A binder for this site has to cover a long, largely nonpolar stretch of helices while accommodating the serines and charged side chains scattered across it. The target is a TetR-family regulatory protein from Actinomycetes, and the binder is an 87-residue minibinder with three helices. Every structure here is a computer prediction, and every outcome is calculated from the modelled interface rather than measured.

Target sequence: MTVNRHNDGVLDAARDCVLAYGVRRTTLTDVARRAGVSRMTLYRRWPDVRSLVADLMTREWVRVADGLDMSDPVGAVVTGVRELRAHPLWRKIVEADPELLLPYLLQRRGAAHEAMLDALAGALGDRRKATAVLLVAQSFLLSAPTMLGPVTTDELDAELHALLEAYLG

Starting binder: MNFYQKLLRALREDDDGGGGESAREAVKKLARLQRANVGFLAAPALRKIRERADDDDGDDAEERYERKKARFQRILRLFDEGIDSLS

Predicted structure:
């Protein structure tokens, strides 16, 4: 039995709890019960719900990044923003527990961010440009709700695409 | 409510002890950082579009440049409005 298989079941249970109740109302006891493991088993790996949810977010963001087609780097970034914005976990956290996103925004690190940065840097041949592109993508992702009213999400995606094409062209 | 307003409310609920001005300033700095990232990238993007318009003397080259410039300026204003909503 590998750690990844065991962790996937726990992370699936955590996802189900968070989607149902939000992070604030999710307990390690509830996750353990849903996953079919003891609470002590969870606690040895995740000492609190927030550390468990951080690993859940990492897994989900990596899954989005892994699905992107880097033969079109600009299109891949825009698609990633669109998919993350529509992602049920992303939407739930933004609505109910937005402070959980702060470590990712301030530290700009995590397995999903590093994987996307490496792939984009490889496709562009320029790690500094890849970093700038990902920072702007993050800015569009976070600010889409701020832009309600005058623009649609399709229009925001088109603006991001146009901006990145101009920057990289 | 926009993302920054939701974030500010969440931080104030966790910090019952009167850190409201500190949380507001932190969220404003985060929002300004996001706006700065877009502005940093938009400047060289506009220079490249200007260069292409200068090299292309087609009848609509200047109009295409002005449309793209106006689009980027509009996007930056939307970020600015998000920051202003935190006052």

Each round mutates the baseline, the best design so far, which is initially the starting binder. Mutations are always in the binder.

What happens with Arg74→Ile and Leu78→Tyr, both in helix 3? Affinity is expected to fall sharply. Arg74 hydrogen-bonds to the backbone of the target's Pro150, which isoleucine's side chain cannot do. Tyr78 keeps leucine's contact with the target's Met147 but trades Val151 for Pro150. Either mutation could be responsible, and neither is kept.

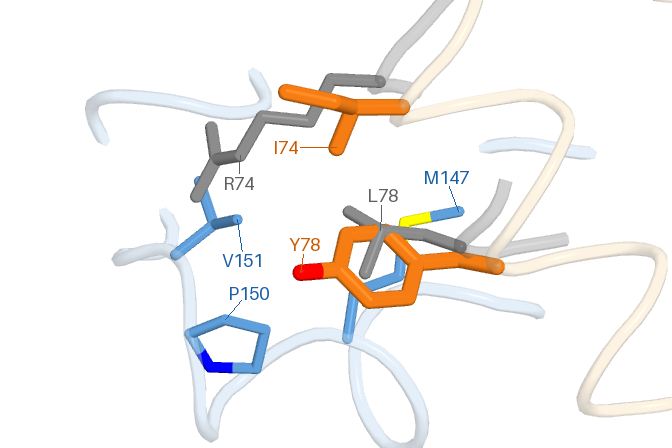
Leu78→Tyr and Arg74→Ile beside the target's Met147, Pro150 and Val151, with old side chains in gray, new ones in orange and target residues in blue. Dashes in these pictures mark polar contacts in a single prediction; the text follows the consensus of the predictions, so the two can differ.

How do Phe40→Arg and Lys48→Phe fare in helix 2? The pair is expected to reduce affinity. Position 40 goes from grazing the target to no stable contact. Phe48 removes a positive charge near the target's Lys129 and rests against Ala166 and Gly169, but gives up lysine's hydrogen bond to the Tyr167 backbone. The binder's Arg52 also loses its bond to the target's Gly169, so these backbone bonds may be worth more than the relief from repulsion.

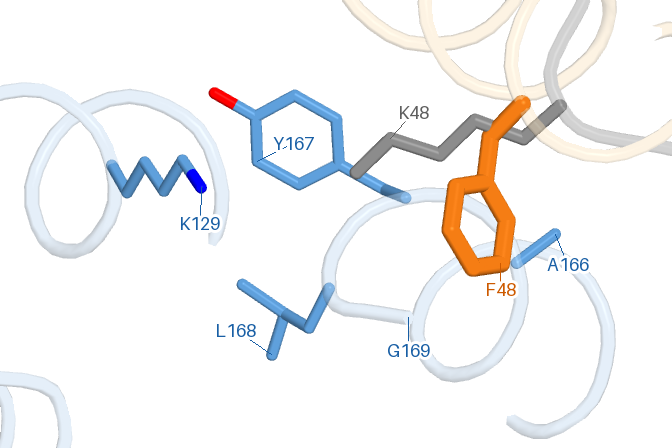
Lys48→Phe near the target's Lys129, Ala166, Tyr167 and Gly169.

What about Pro44→Ala in helix 2 with Glu81→Arg in helix 3? Together they are expected to enhance affinity. Ala44 lies against the target's Tyr167 just as proline does, while Arg81 only brushes Pro150, where glutamate has no lasting contact. These contacts explain little. Alanine may suit the helix better because it restores a backbone NH, but neither mutation is tested alone. Both enter the baseline.

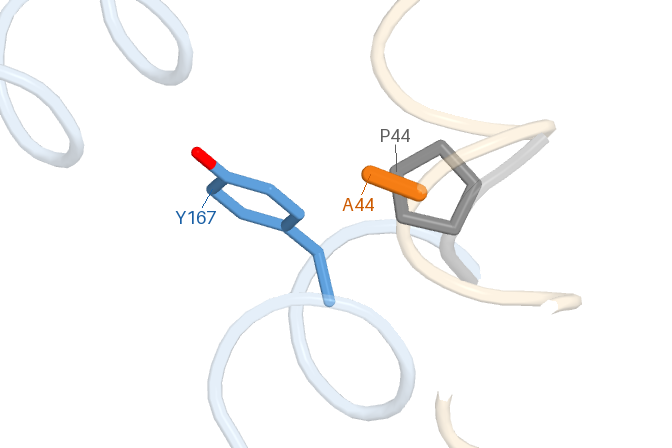
Pro44→Ala next to the target's Tyr167.

Where do Phe40→Leu and Ile75→Asn lead? They are expected to lower affinity. Leu40 makes no persistent contact. In helix 3, Asn75 stays against the target's Glu159 and adds a hydrogen bond to it, but the binder's Gln34 and Asn37 each lose one to the target's Ser139. The new bond may not repay those losses or the cost of stripping water from an amide.

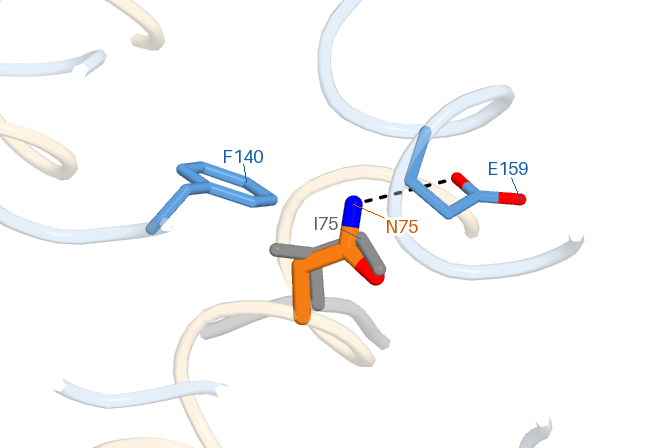
Ile75→Asn with the target's Phe140 and Glu159.

What follows from combining Tyr4→Trp in helix 1 with Gln34→His and Leu41→Phe in helix 2? A large drop in affinity is expected. Trp4 leaves the target's Ser143 and Thr146 for Leu105, forfeiting tyrosine's hydrogen bond. His34 keeps a bond to the target's Ser139 but loses those to its backbone and to Gln138. Phe41 retains leucine's nonpolar partners and adds the target's Val133, although touching more residues need not mean fitting them better.

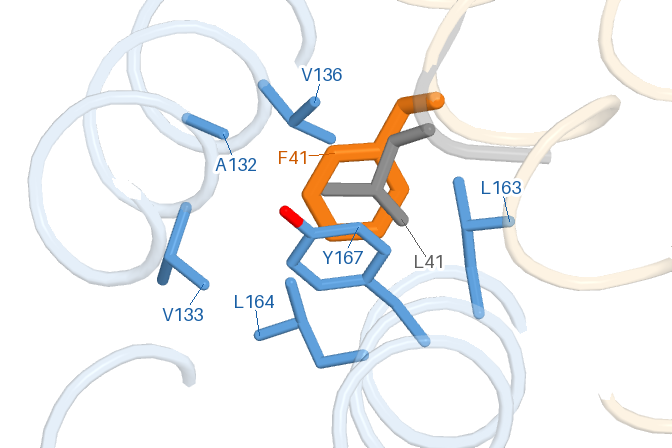
Leu41→Phe among the target's Ala132, Val133, Val136, Leu163, Leu164 and Tyr167.

How does the binder respond to Leu7→Glu and Glu13→Lys in helix 1, plus Asn37→Gln in helix 2? Its affinity is expected to decline steeply. Leu7 sits against the target's Glu99 and Leu102, whereas Glu7 holds on to neither, plausibly because a carboxylate suits neither an acidic neighbor nor a greasy one. Lys13 loses a faint contact with the target's Arg24, and Gln37 keeps Leu135 but drops the hydrogen bond to Ser139.

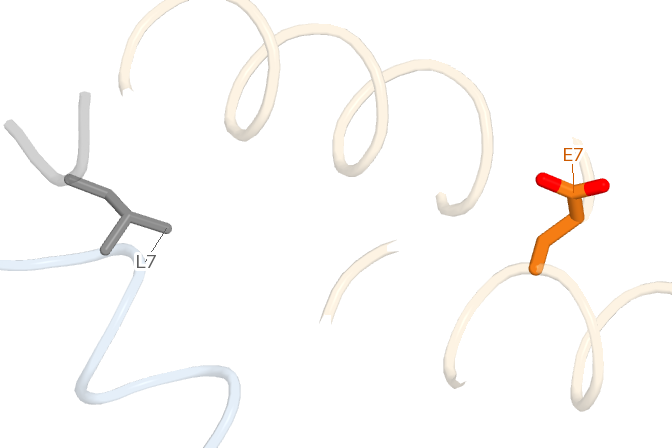
Leu7→Glu, with the old binder laid onto the new pose and no target residue near enough to draw.

What do Arg9→Tyr in helix 1 and Arg71→Asn in helix 3 do? They are expected to reduce affinity greatly. Position 9 loses only a glancing contact. Arg71, however, lies along the target's Glu159 and forms a salt bridge with it, which the short, neutral asparagine replaces with a hydrogen bond. The binder's Arg74 picks up a bridge to that glutamate, apparently without making up the difference.

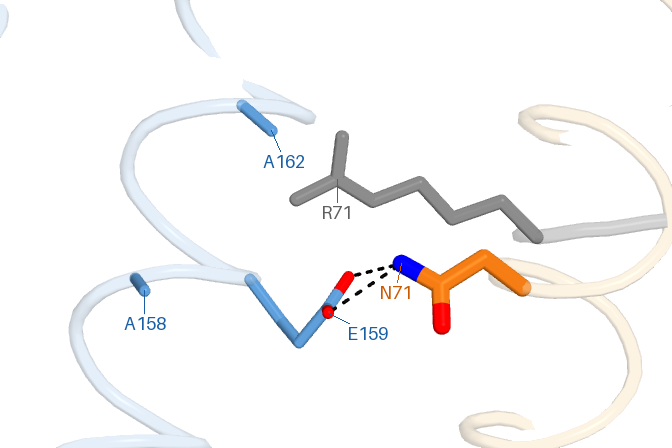
Arg71→Asn beside the target's Ala158, Glu159 and Ala162.

What of two conservative mutations, Phe3→Tyr in helix 1 and Arg71→Lys? Much weaker binding is expected. Tyr3 gains a hydrogen bond to the backbone of the target's Pro98 and exchanges Leu105 for Leu101. Lys71 preserves the salt bridge to the target's Glu159 but not the close packing. The hydroxyl may sit poorly in a nonpolar patch, or charge alone may be insufficient at position 71.

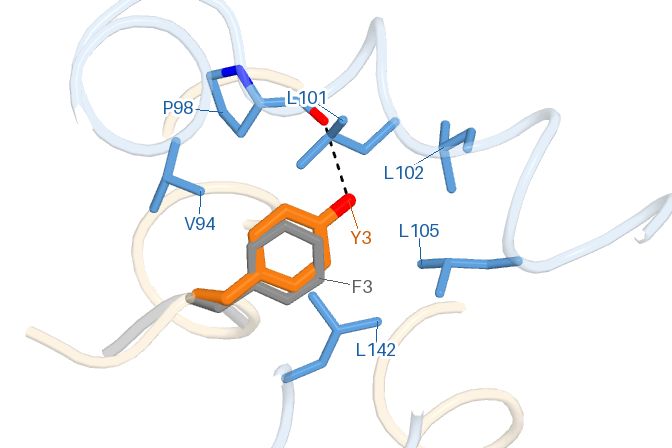
Phe3→Tyr among the target's Val94, Pro98, Leu101, Leu105 and Leu142.

What comes of Phe3→Leu and Leu7→Phe, together with Phe72→Val in helix 3? The set is expected to reduce affinity. Leu3 keeps the target's Val94 and Leu142 but releases Pro98 and Leu105, which Phe7 takes over while keeping Leu102. Val72 still reaches the target's Leu163 but not Ala166. Shrinking two aromatic residues probably costs more than the new ring returns.

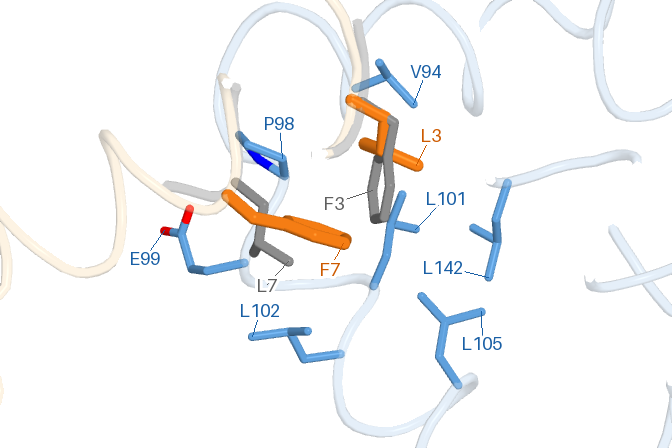
Phe3→Leu and Leu7→Phe near the target's Val94, Pro98, Leu102, Leu105 and Leu142.

How about Leu41→Phe, this time with Phe72→His and Phe79→Leu in helix 3? Affinity is expected to suffer badly, and the complex cannot be modelled reliably, so the new contacts are unknown. In the baseline, Leu41 fills a hydrophobic patch around the target's Val136, Leu163 and Tyr167, Phe72 touches Leu163 and Ala166, and Phe79 spans Ser139, Phe140, Ser143 and Met147. Disturbing all three may remove too much support.

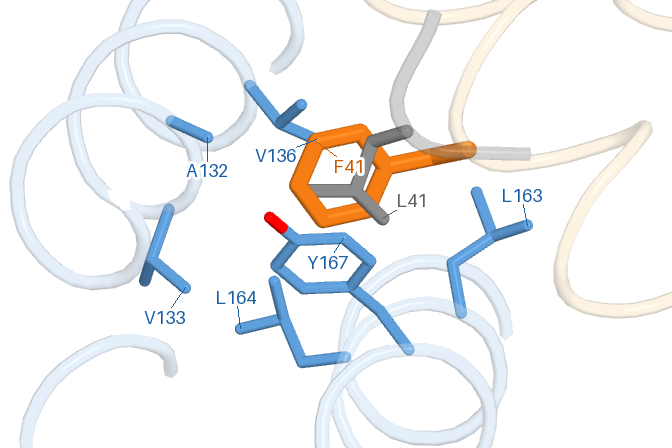
Leu41→Phe with the target's Ala132, Val136, Leu163, Leu164 and Tyr167.

What is the effect of Leu30→Arg in helix 2 with Arg71→Phe? A major reduction in affinity is expected. Arg30 replaces nonpolar contact with the target's Leu105 by hydrogen bonds to that residue's backbone and to Gln138. Phe71 lies against the target's Glu159 but cannot pair with its charge. The new bonds seem a poor exchange for hydrophobic packing and a salt bridge.

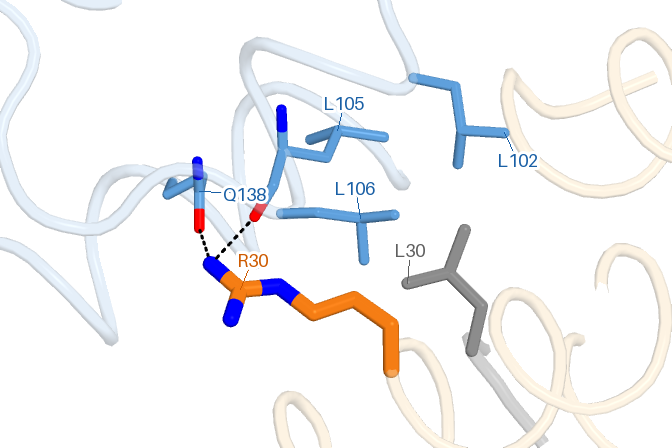
Leu30→Arg near the target's Leu102, Leu105, Leu106 and Gln138.

And Glu13→Met with Leu78→Phe? These are expected to cut affinity substantially. Met13 loses the light contact with the target's Arg24, while Phe78 keeps Val151 but shifts from Met147 to Pro150. Like tyrosine earlier, this ring covers only part of leucine's footprint, which hints that an aliphatic side chain fits better, though neither ring is tested alone.

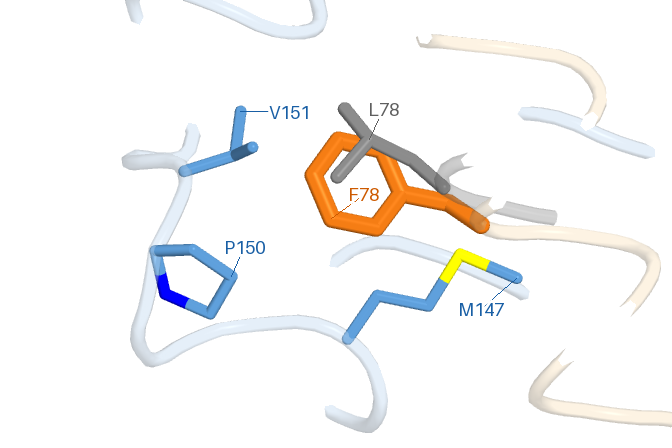
Leu78→Phe beside the target's Met147, Pro150 and Val151.

What results from Asn37→Asp and Ala42→Gly in helix 2, along with Phe79→Tyr? Weaker binding is expected. Asp37 stays on the target's Leu135 without asparagine's hydrogen bond to Ser139. Gly42, like alanine, hardly reaches the target's Leu163 and may loosen the helix. Tyr79 bonds to the backbone of the target's Ser139 but loses Phe140, giving up an aromatic contact for a polar one.

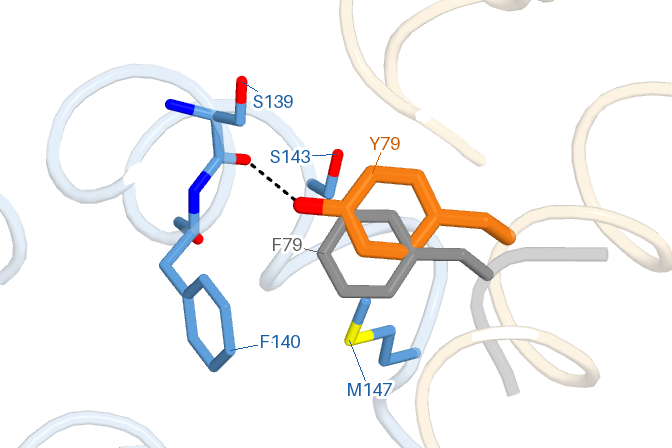
Phe79→Tyr with the target's Ser139, Phe140, Ser143 and Met147.

How do Leu7→Val, Phe72→Ile and the helix 3 mutation Gly82→Asn play out? They are expected to reduce affinity severely. Val7 touches the target's Pro98 and Glu99 but no longer Leu102, and Ile72 keeps Leu163 while losing Ala166. Position 82 remains marginal. Both β-branched replacements appear to lack the reach of the residues they displace.

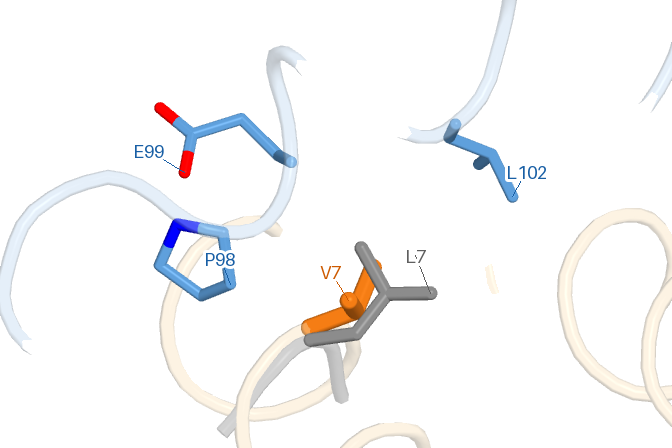
Leu7→Val near the target's Pro98, Glu99 and Leu102.

What does Leu7→Phe do when paired with Gln34→Asn? Affinity is expected to stay about the same. Phe7 keeps the target's Leu102 while leaving Glu99. Asn34 maintains a hydrogen bond to the target's Ser139 and finds Ser143 in place of Gln138. A large hydrophobe and an amide seem to preserve both roles, although opposing effects could be cancelling. The baseline is unchanged.

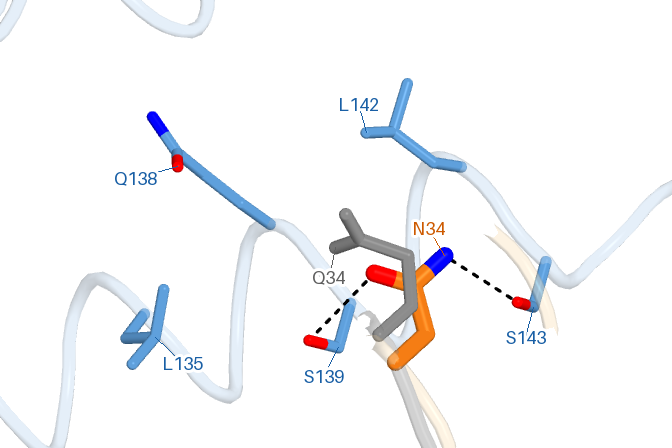
Gln34→Asn beside the target's Gln138, Ser139, Leu142 and Ser143.

Where do Leu30→Asp, Lys48→Met and Arg71→Gln leave the design? They are expected to lower its affinity. Asp30 abandons the target's Leu105 for a salt bridge with Arg108. Met48 escapes the like charge of the target's Lys129 but, as with phenylalanine, loses the bond to the Tyr167 backbone. Gln71 lies against the target's Glu159 and hydrogen-bonds to it, without arginine's charge pairing.

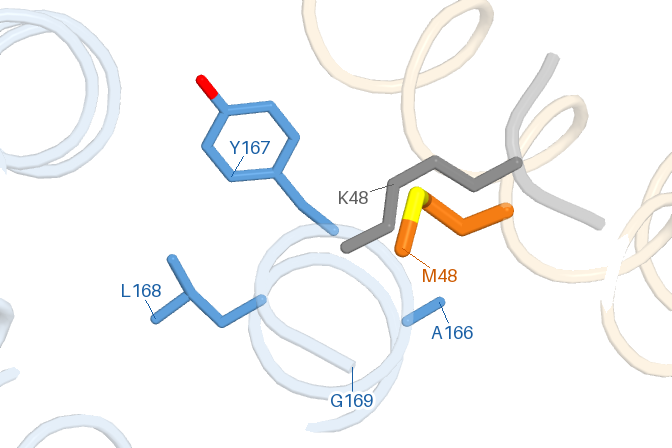
Lys48→Met near the target's Ala166, Tyr167, Leu168 and Gly169.

What happens when Leu41→Lys and Ile49→Leu in helix 2 join Phe79→Leu? A large loss of affinity is expected, with no trustworthy placement of the binder from which to read contacts. Ile49 is peripheral in the baseline, but Lys41 would bring a charge into a hydrophobic patch. Both rounds that alter Leu41 and Phe79 together leave the complex uncertain, suggesting that at least one is an anchor.

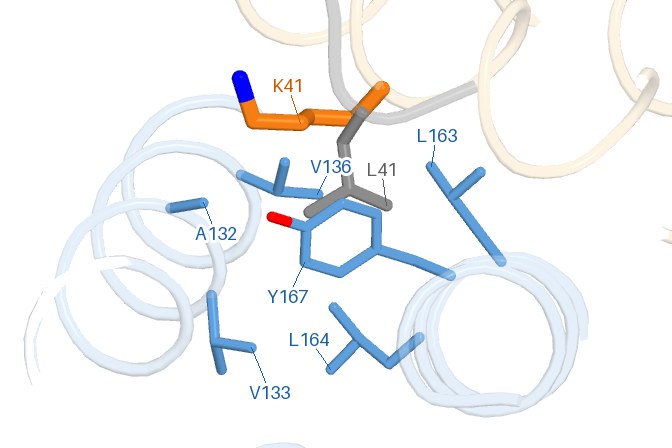
Leu41→Lys with the target's Ala132, Val136, Leu163, Leu164 and Tyr167.

How do Lys6→Arg in helix 1, Asp14→Gln in the following loop and Ala42→Val fare? The combination is expected to enhance affinity. Arg6 keeps lysine's contacts with the target's Val94 and Glu95, though not the salt bridge. Gln14 removes a negative charge near the target's Glu99, and Val42 settles against Leu163, which alanine only grazes. Less repulsion and fuller packing are plausible causes, but their shares cannot be separated. All three mutations are kept.

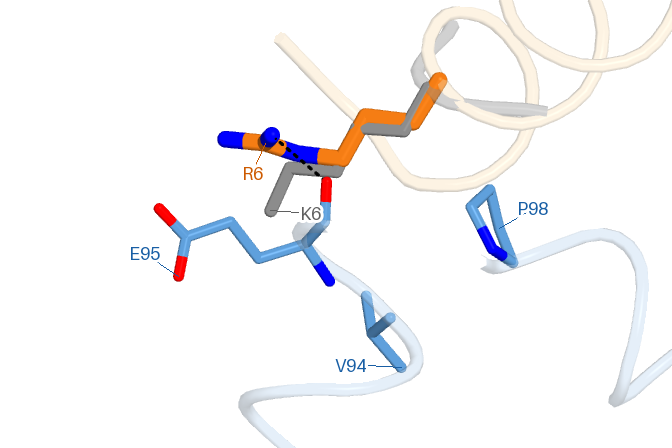
Lys6→Arg beside the target's Val94, Glu95 and Pro98.

This last baseline is the best design overall. It carries Lys6→Arg, Asp14→Gln, Ala42→Val, Pro44→Ala and Glu81→Arg, has a confidently modelled interface, and is expected to bind more tightly than the starting binder.

Final binder: MNFYQRLLRALREQDDGGGGESAREAVKKLARLQRANVGFLVAAALRKIRERADDDDGDDAEERYERKKARFQRILRLFDRGIDSLS

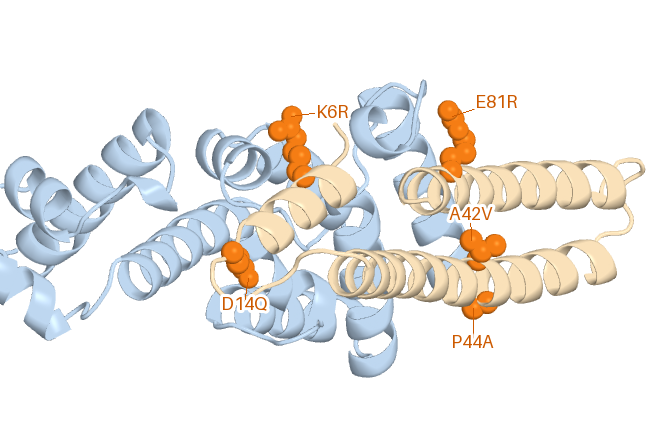
The whole final complex, with the target in pale blue, the binder in pale orange and side chains that differ from the start as orange spheres.

What, then, does this target want? Since mutations always come in groups, the preferences at single positions are inferences. The predictions favor well-fitted hydrophobes on all three binder helices. In helix 1, that means Phe3 against the target's Pro98, Leu105 and Leu142, and leucine or perhaps phenylalanine at position 7 against Leu102. In helix 2, it means Leu30 on the target's Leu105, Leu41 in the Val136, Leu163 and Tyr167 patch, valine at 42 and alanine at 44. In helix 3, it means Phe72, Ile75, Leu78 and Phe79 covering the target's surface around Leu163, Phe140 and Val151.

Among polar residues, the predictions favor an amide at binder position 34 for the target's Ser139, Lys48 for the Tyr167 backbone, Arg71 for Glu159, and a neutral residue at 14 near Glu99. They disfavor charges at binder positions 7, 30 and 41, rings at 41 and 78, smaller replacements for the interface phenylalanines, and hydrogen bonds gained at the expense of nonpolar packing.